# Nanobody mutations at the surface of a Rieske domain

The binder covered a patch of strands, loops and a short helical stretch on a Rieske domain-containing protein from Chloroflexota. All structures and binding effects described here came from computation rather than measurement.

Target sequence: MEIPEKKLNENEFYLRDIPTGGIRLIQFNSHRVAVYNVSGKFYATSEECTHAGGPLSEGVLKENEVVCPWHDSCFNVITGAVTCPPADEPLKTYQVIINGDIGRIEIAS

Starting nanobody: QVQLVESGGGLVQAEGSLRLSCLVSGDIPINYILGWYRQAPGKQREFVARIGTYGSTYYADSVRGRFTISKDNSKKTLYLQMGSLQPEDTAVYYCRLLSWNEYWGQGTQVTVSS

The two are predicted to dock like this:
């Protein structure tokens, strides 16, 4: 039996679209959010590296650490903390709520 | 495992053009940074250009406006289009893939004569 896919809200994504070790940019309203799959767990941060605005979704994920593609600043994607220079400010993080095969990015109020 | 094989190097006159290719084979990660680096005789290897999984590019200042990095995902090939070449661009050019692991090609020689 084929069941049509549910229409996604703008702040939602299918888990299968971000395989393990993957990073995907999700844009909705004025937000640009990078979503990371760390061994089946999904985390989210601001897309822009705090050093010079580099696009984190174009970087690489090493376990729970993202490497920015511009100047190799690194961040813990769970906490947002800087783990390698030249960045010196943490990323903003967002909650990801999982329901079935859909993830939803929550903007903190 | 990932393997990288560069080609397209050679001898070219100043102000000329050359296109480098890098064939990427093996188990390519879903997210990566592909790039070109170069090493001139007696100098350390330096960054030239890089491109991310979704096509975002970044260039060293010394080549910005003269070189263009691109990729063809269907051919698993990274390119470097080099224009307005100068003798200072003479180097061995290396292809690099950064993911969980770091992979390098063996390099291809580019020689720019005056």
């Amino acid at each position: 039996m084929e069941i049509p896919e549910k229409k996604l809200n703008e702040n939602e994504f299918y888990l299968r679209d971000i395989p393990t070790g993957g990073i995907r940019l999700i844009q909705f309203n004025s937000h640009r959010v990078a979503v990371y799959n760390v061994s089946g767990k999904f985390y989210a941060t601001s897309e822009e590296c705090t050093h010079a605005g580099g696009p984190l979704s174009e970087g690489v994920l090493k376990e729970n650490e993202v490497v920015c593609p511009w100047h190799d600043s690194c961040f813990n994607v769970i906490t947002g903390a800087v783990t390698c220079p030249p960045a010196d400010e943490p990323l903003k993080t967002y909650q990801v709520i999982i329901n079935g095969d859909i993830g939803r990015i929550e903007i903190a109020s | 495992q990932v393997q990288l094989v560069e080609s397209g190097g050679g001898l070219v006159q100043a102000e000329g053009s050359l296109r480098l290719s890098c064939l990427v084979s093996g188990d390519i990660p879903i997210n990566y940074i592909l790039g070109w680096y170069r090493q001139a005789p007696g100098k350390q290897r330096e960054f030239v250009a890089r491109i991310g999984t979704y096509g975002s590019t970044y260039y060293a200042d010394s080549v910005r406006g003269r070189f263009t990095i691109s990729k063809d995902n269907s051919k698993k090939t990274l390119y470097l289009q080099m224009g307005s070449l100068q003798p200072e661009d003479t180097a061995v050019y290396y292809c690099r893939l950064l993911s969980w692991n770091e992979y390098w090609g063996q390099g291809t020689q580019v020689t720019v004569s005056s």

Numbering is sequential along each chain, without an antibody scheme. Initially, the binder's CDR1 lay across the target's Pro19 to Ile23 and reached Gly59, Val60 and Pro69. CDR2 gathered around target Glu58 and extended to Arg24 and the stretch from Pro69 to Asp72, while CDR3 rested on target Val60, Lys62 and Glu63. Each candidate was made from, and compared with, the running best, at first the starting nanobody.

## T57Y

T57Y weakened predicted binding and was discarded. In CDR2, Thr57 had only grazed target Trp70, and the tyrosine candidate could not be placed reliably. So faint an original contact did not explain the loss.

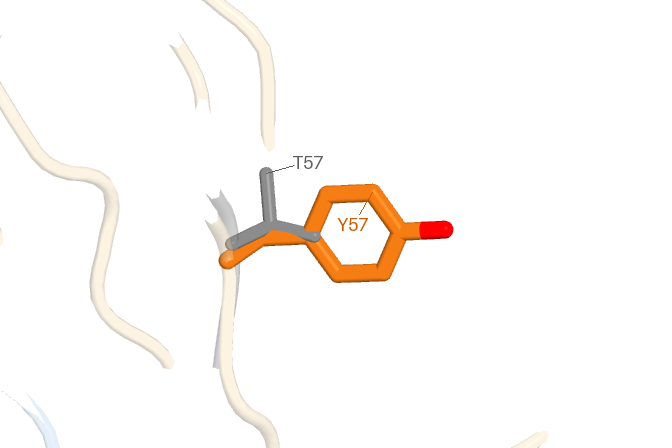
T57Y is shown with the old side chain gray and the new one orange; target residues, blue in the close-ups, are too distant to appear here. Each close-up shows one of several predicted models, with close polar atoms joined by dashes; the text goes by what most predictions agree on, which may be fewer bonds.

## S56T and S99Q

With S56T and S99Q, predicted binding was weaker. Ser56 in CDR2 had packed against target Glu58 and hydrogen-bonded to it through its backbone, whereas Ser99 in CDR3 had merely brushed target Val60 and Lys62. No dependable pose emerged. Threonine's extra methyl may have crowded Glu58, but neither mutation was isolated.

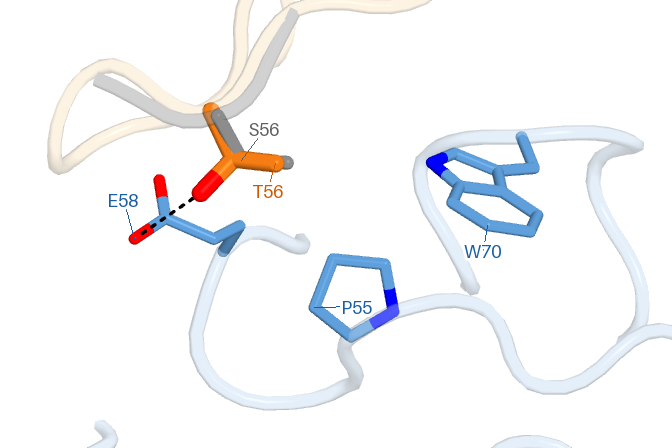
S56T is shown beside target Pro55, Glu58 and Trp70.

## G52P

Predicted binding weakened with G52P, and the binder's placement became uncertain. Gly52 had scarcely touched target Glu58, but it directly preceded the CDR2 residues whose backbone held that glutamate. Proline restricts backbone angles and may have distorted the turn.

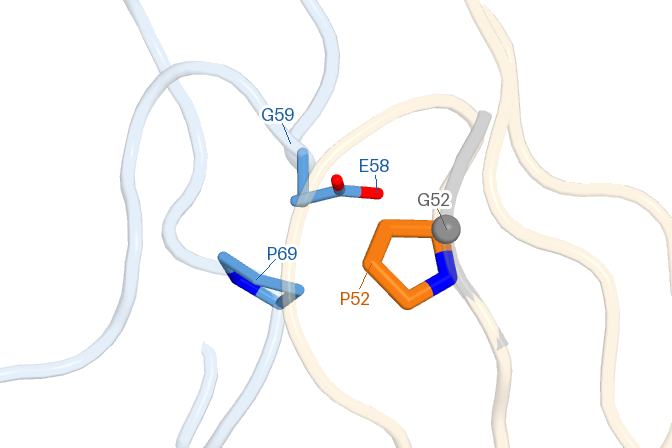
G52P is laid onto the earlier pose near target Glu58, Gly59 and Pro69.

## Y54F and R96N

Together, Y54F and R96N gave stronger predicted binding and entered the running best. In CDR2, Tyr54 had hydrogen-bonded to target Arg24 and the Ile23 backbone. Phenylalanine, lacking the hydroxyl, gave up those bonds and the packing on target Ser57, but lay against Arg24 and kept both its packing and its backbone bond with Glu58.

Neither Arg96 nor Asn96 in CDR3 contacted the target steadily. A plain aromatic ring may have suited the flank of Arg24, although an indirect benefit from R96N was also possible.

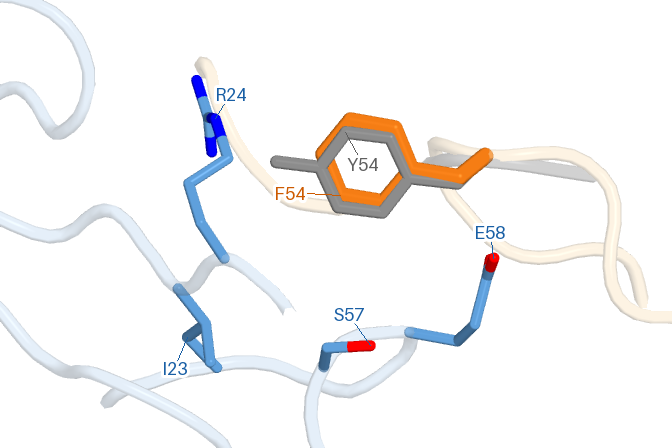
Y54F is shown among target Ile23, Arg24, Ser57 and Glu58.

## T53N

T53N made predicted binding much weaker, leaving no trustworthy pose. Thr53 in CDR2 had bonded to target Glu58 through its backbone. Asparagine could in principle do the same, so the branched threonine side chain may have helped shape the loop.

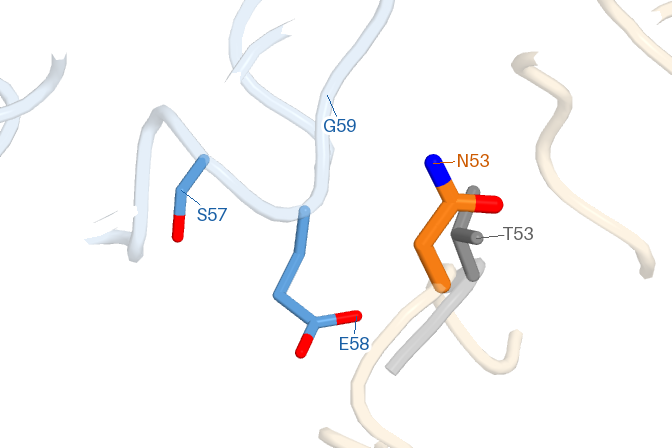
T53N is laid onto the earlier pose beside target Ser57, Glu58 and Gly59.

## I33L

The I33L candidate was predicted to bind more weakly. Ile33 in CDR1 had nestled against target Gly59, Val60 and Pro69, while leucine's contacts could not be established. Since both are hydrophobic and equal in size, the position of the branch probably mattered.

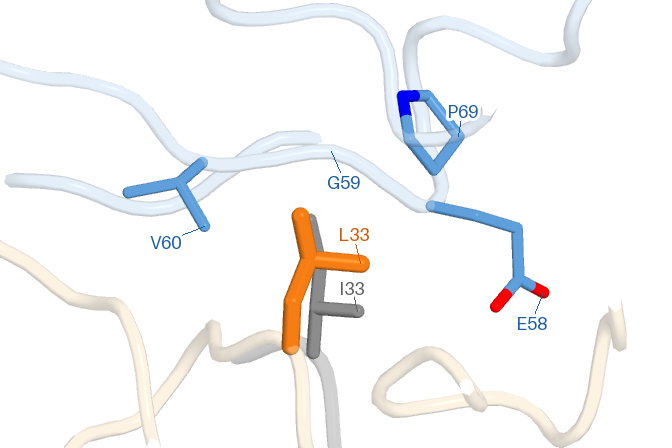
I33L is shown with target Glu58, Gly59, Val60 and Pro69.

## I30E and W100T

Predicted binding grew stronger with I30E and W100T, and both were carried forward. Ile30 in CDR1 had rested on target Pro19 and Gly21. Glutamate kept the Pro19 contact and added a salt bridge to target Arg24.

In CDR3, Trp100 had packed against target Lys62 and Glu63, whereas the smaller threonine only skimmed Leu61 and Lys62. The new charge pairing was a plausible source of the gain, but the mutations' contributions could not be separated.

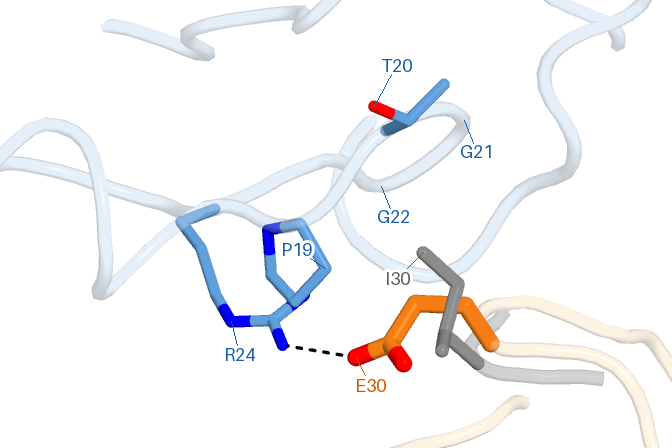
I30E is shown near target Pro19, Gly21 and Arg24.

## G52A and F54M

Combining G52A with F54M produced far weaker predicted binding and no settled pose. Both lay in the CDR2 turn at target Glu58. Alanine may have strained the turn, or methionine may have poorly replaced the flat ring lying against target Arg24 and Glu58.

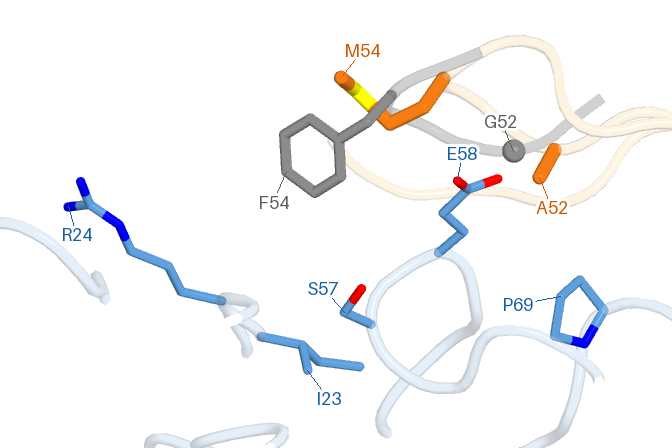
G52A and F54M are shown with target Arg24, Glu58 and Pro69.

## N31D

N31D sharply weakened predicted binding. Asn31 in CDR1 had packed against target Ile23 and hydrogen-bonded to Arg24 and the backbones of Ile23 and Ser57. Aspartate is similar in shape, but its charged side chain cannot donate hydrogen bonds to backbone carbonyls, which may explain why no convincing pose was found.

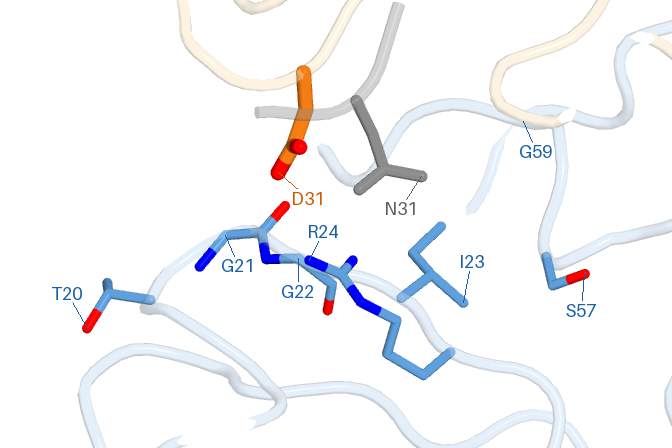
N31D is laid onto the earlier pose among target Ile23, Arg24 and Ser57.

## E30L and G52S

Much weaker predicted binding followed E30L and G52S, with the binder's position unresolved. Leucine in CDR1 could not reproduce Glu30's salt bridge to target Arg24, and serine added bulk to CDR2 near target Glu58. Either could have been responsible.

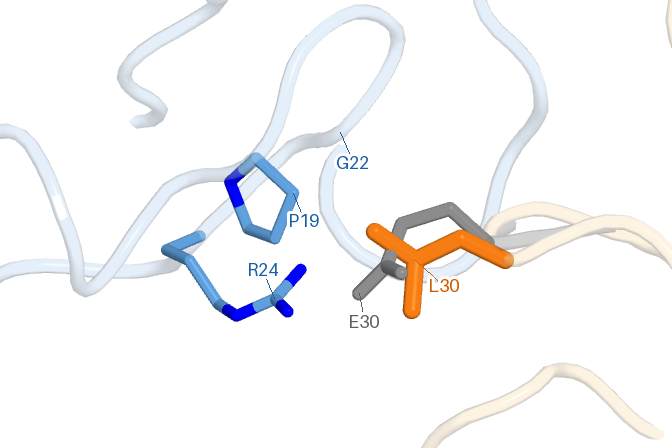
E30L is laid onto the earlier pose near target Pro19, Gly22 and Arg24.

## E30R and N31R

The pair E30R and N31R left predicted binding far weaker. Both original CDR1 residues had engaged target Arg24, so the new arginines may have been repelled by its positive charge or been too bulky beside it. No reliable pose was available to check this.

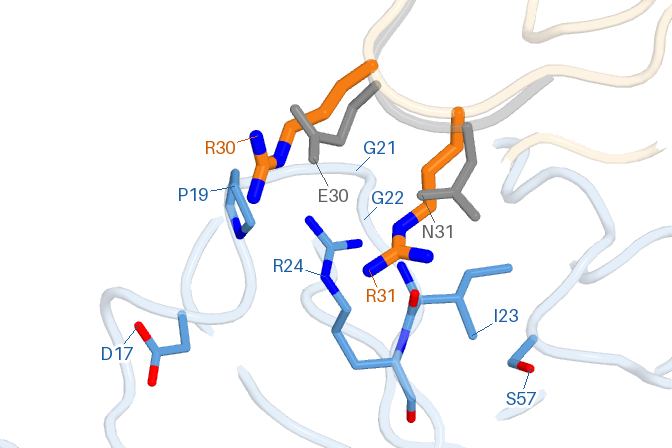
E30R and N31R are laid onto the earlier pose by target Pro19, Ile23 and Arg24.

## T53H and Y58I

Predicted binding was much weaker after T53H and Y58I, both in CDR2, and the new contacts were indeterminate. Binder Tyr58 had packed against target Trp70 and His71 and hydrogen-bonded to the latter; isoleucine offered neither ring nor hydroxyl. Histidine at binder position 53 may also have disturbed the backbone bond to target Glu58.

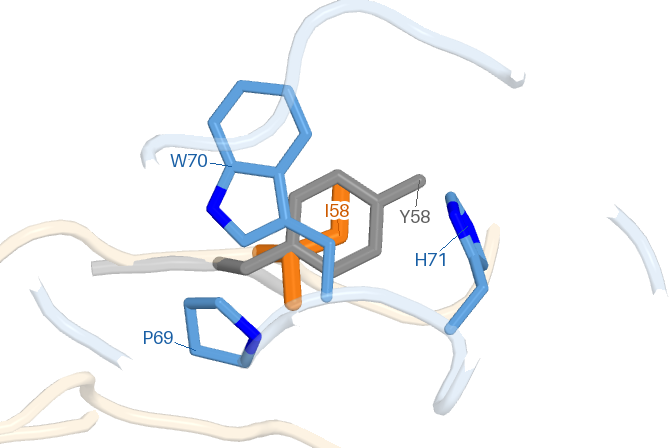
Y58I is shown beside target Pro69, Trp70 and His71.

## N31V

N31V greatly weakened predicted binding and yielded no credible placement. Valine's nonpolar side chain could not replace the CDR1 asparagine's hydrogen bonds to target Ile23, Arg24 and Ser57, suggesting that packing alone was insufficient here.

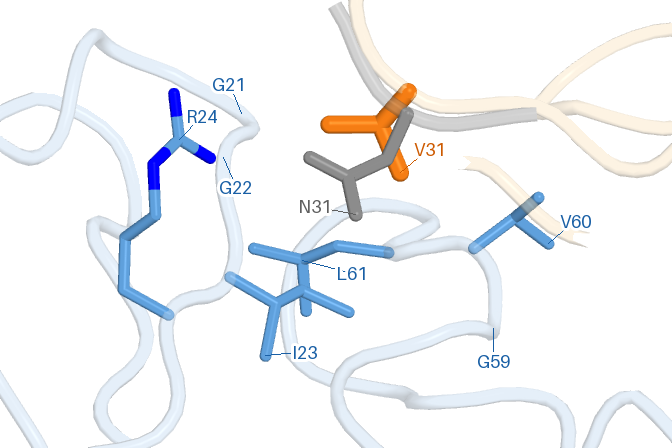
N31V is laid onto the earlier pose near target Ile23, Arg24 and Gly59.

## N31Q

N31Q strengthened predicted binding and joined the running best. Glutamine preserved the CDR1 asparagine's contacts with target Ile23, Arg24 and Ser57, and added a hydrogen bond to the backbone of target Gly59. Its extra methylene apparently let the same amide chemistry reach more of the target's backbone.

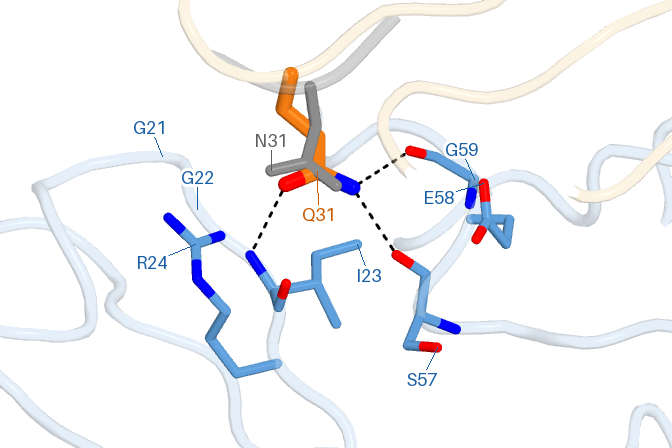
N31Q is shown among target Ile23, Arg24, Ser57 and Gly59.

## S99V and T100N

With S99V and T100N, predicted binding became far weaker and the pose uncertain. In CDR3, Ser99 had only lightly touched target Val60 and Lys62, as had Thr100 with target Leu61 and Lys62. These marginal contacts did not account for so large a loss.

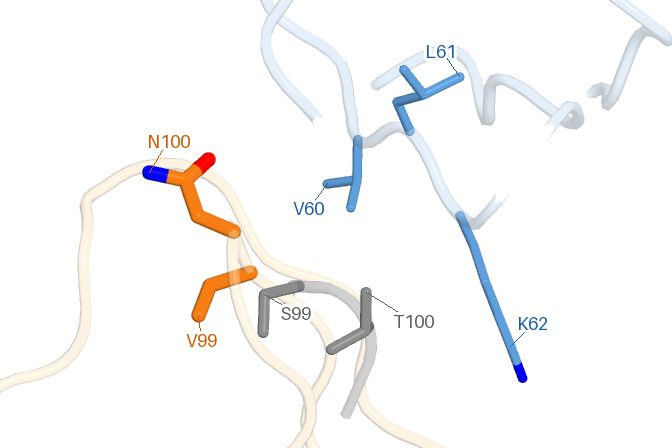
S99V and T100N are shown beside target Val60, Leu61 and Lys62.

## G52P on the updated running best

Applied again, G52P made predicted binding much weaker. Proline grazed target Glu58 just as glycine had, but binder Thr53 and Phe54 lost their backbone bonds to that glutamate, and Phe54 also lost its packing against it. The damage thus appeared in neighbouring residues, consistent with a reshaped CDR2 turn.

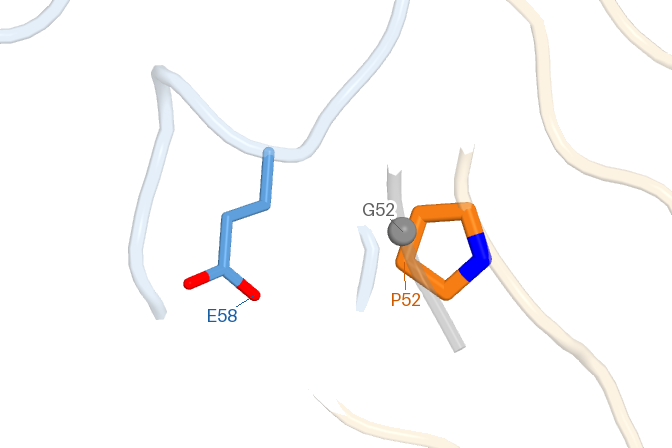
G52P is shown next to target Glu58.

## Q31I

The Q31I candidate showed far weaker predicted binding and could not be positioned with confidence. Isoleucine removed the CDR1 amide that had bonded to target Ile23, Arg24, Ser57 and Gly59. As with valine, a branched hydrocarbon seemed a poor partner for these polar groups.

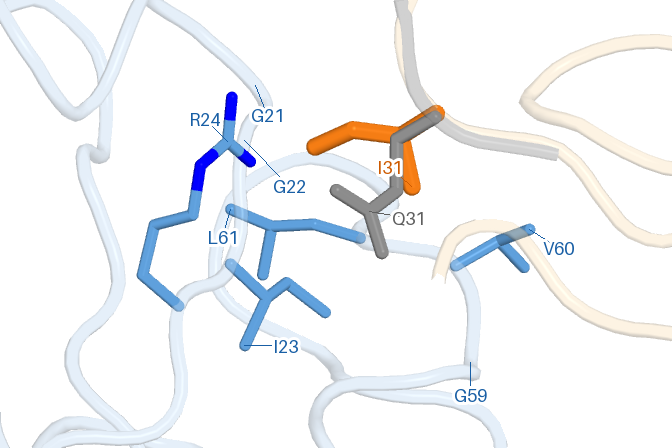
Q31I is laid onto the earlier pose near target Ile23, Arg24 and Gly59.

## Q31R and G52A

Q31R with G52A greatly weakened predicted binding, and no clear pose resulted. Arginine replaced the neutral CDR1 amide with a positive charge near target Arg24, while alanine added a methyl to CDR2 near target Glu58. Neither mutation was tested alone, so the cause remained open.

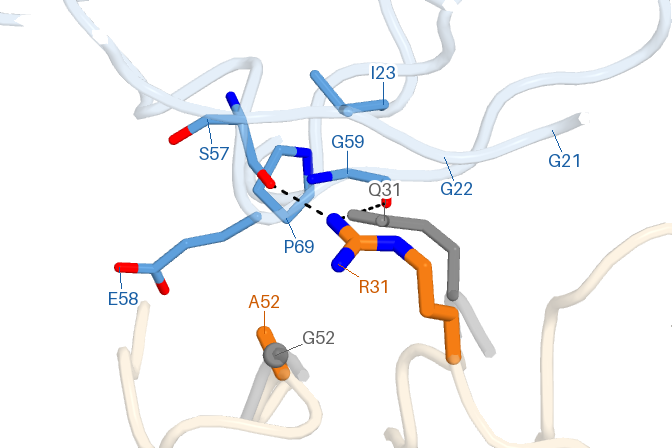
Q31R and G52A are shown with target Ile23, Ser57, Glu58 and Gly59.

## The final design: I30E, N31Q, Y54F, R96N and W100T

The best design overall carried these five mutations. Its predicted binding was far stronger than that of the starting nanobody, and its interface was modelled with moderate confidence.

Final sequence: QVQLVESGGGLVQAEGSLRLSCLVSGDIPEQYILGWYRQAPGKQREFVARIGTFGSTYYADSVRGRFTISKDNSKKTLYLQMGSLQPEDTAVYYCNLLSTNEYWGQGTQVTVSS

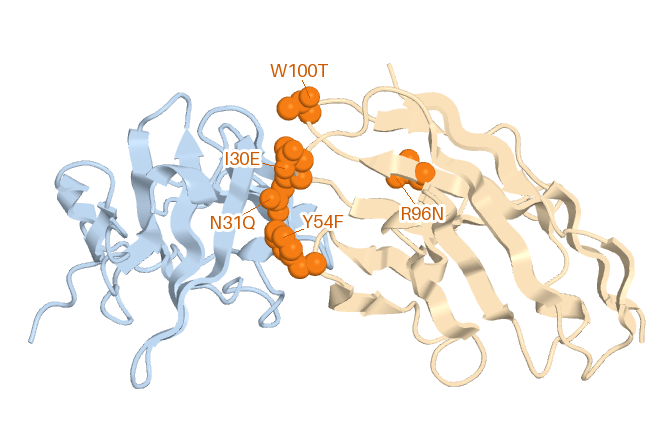
The final complex is shown with the target pale blue, the binder pale orange and the side chains that differ from the start as orange spheres.

The predictions favored a neutral amide at binder position 31, preferably glutamine, to bond with target Arg24 and the nearby backbone. They also favored a CDR2 turn of Gly52, Thr53, Phe54, Gly55 and Ser56, holding target Glu58 through backbone bonds and packing. Glutamate at binder position 30 was favored less conclusively: like Phe54, it arrived with another mutation, and in the final model it touched target Pro19 without the salt bridge.

Around this centre, the favored design kept branched Ile33 against target Val60 and Pro69, and aromatic Tyr58 against target Trp70 and His71. Binder Arg50, paired with target Asp72, and binder Leu98, on target Val60, persisted but were never varied.

The predictions disfavored aspartate or branched hydrophobic residues at binder position 31, leucine at 33, proline at 52, asparagine at 53 and tyrosine at 57. Arginine at 30 or 31, other replacements of Gly52, and changes to Ser99 also accompanied weaker predicted binding, though they were tried only in combination.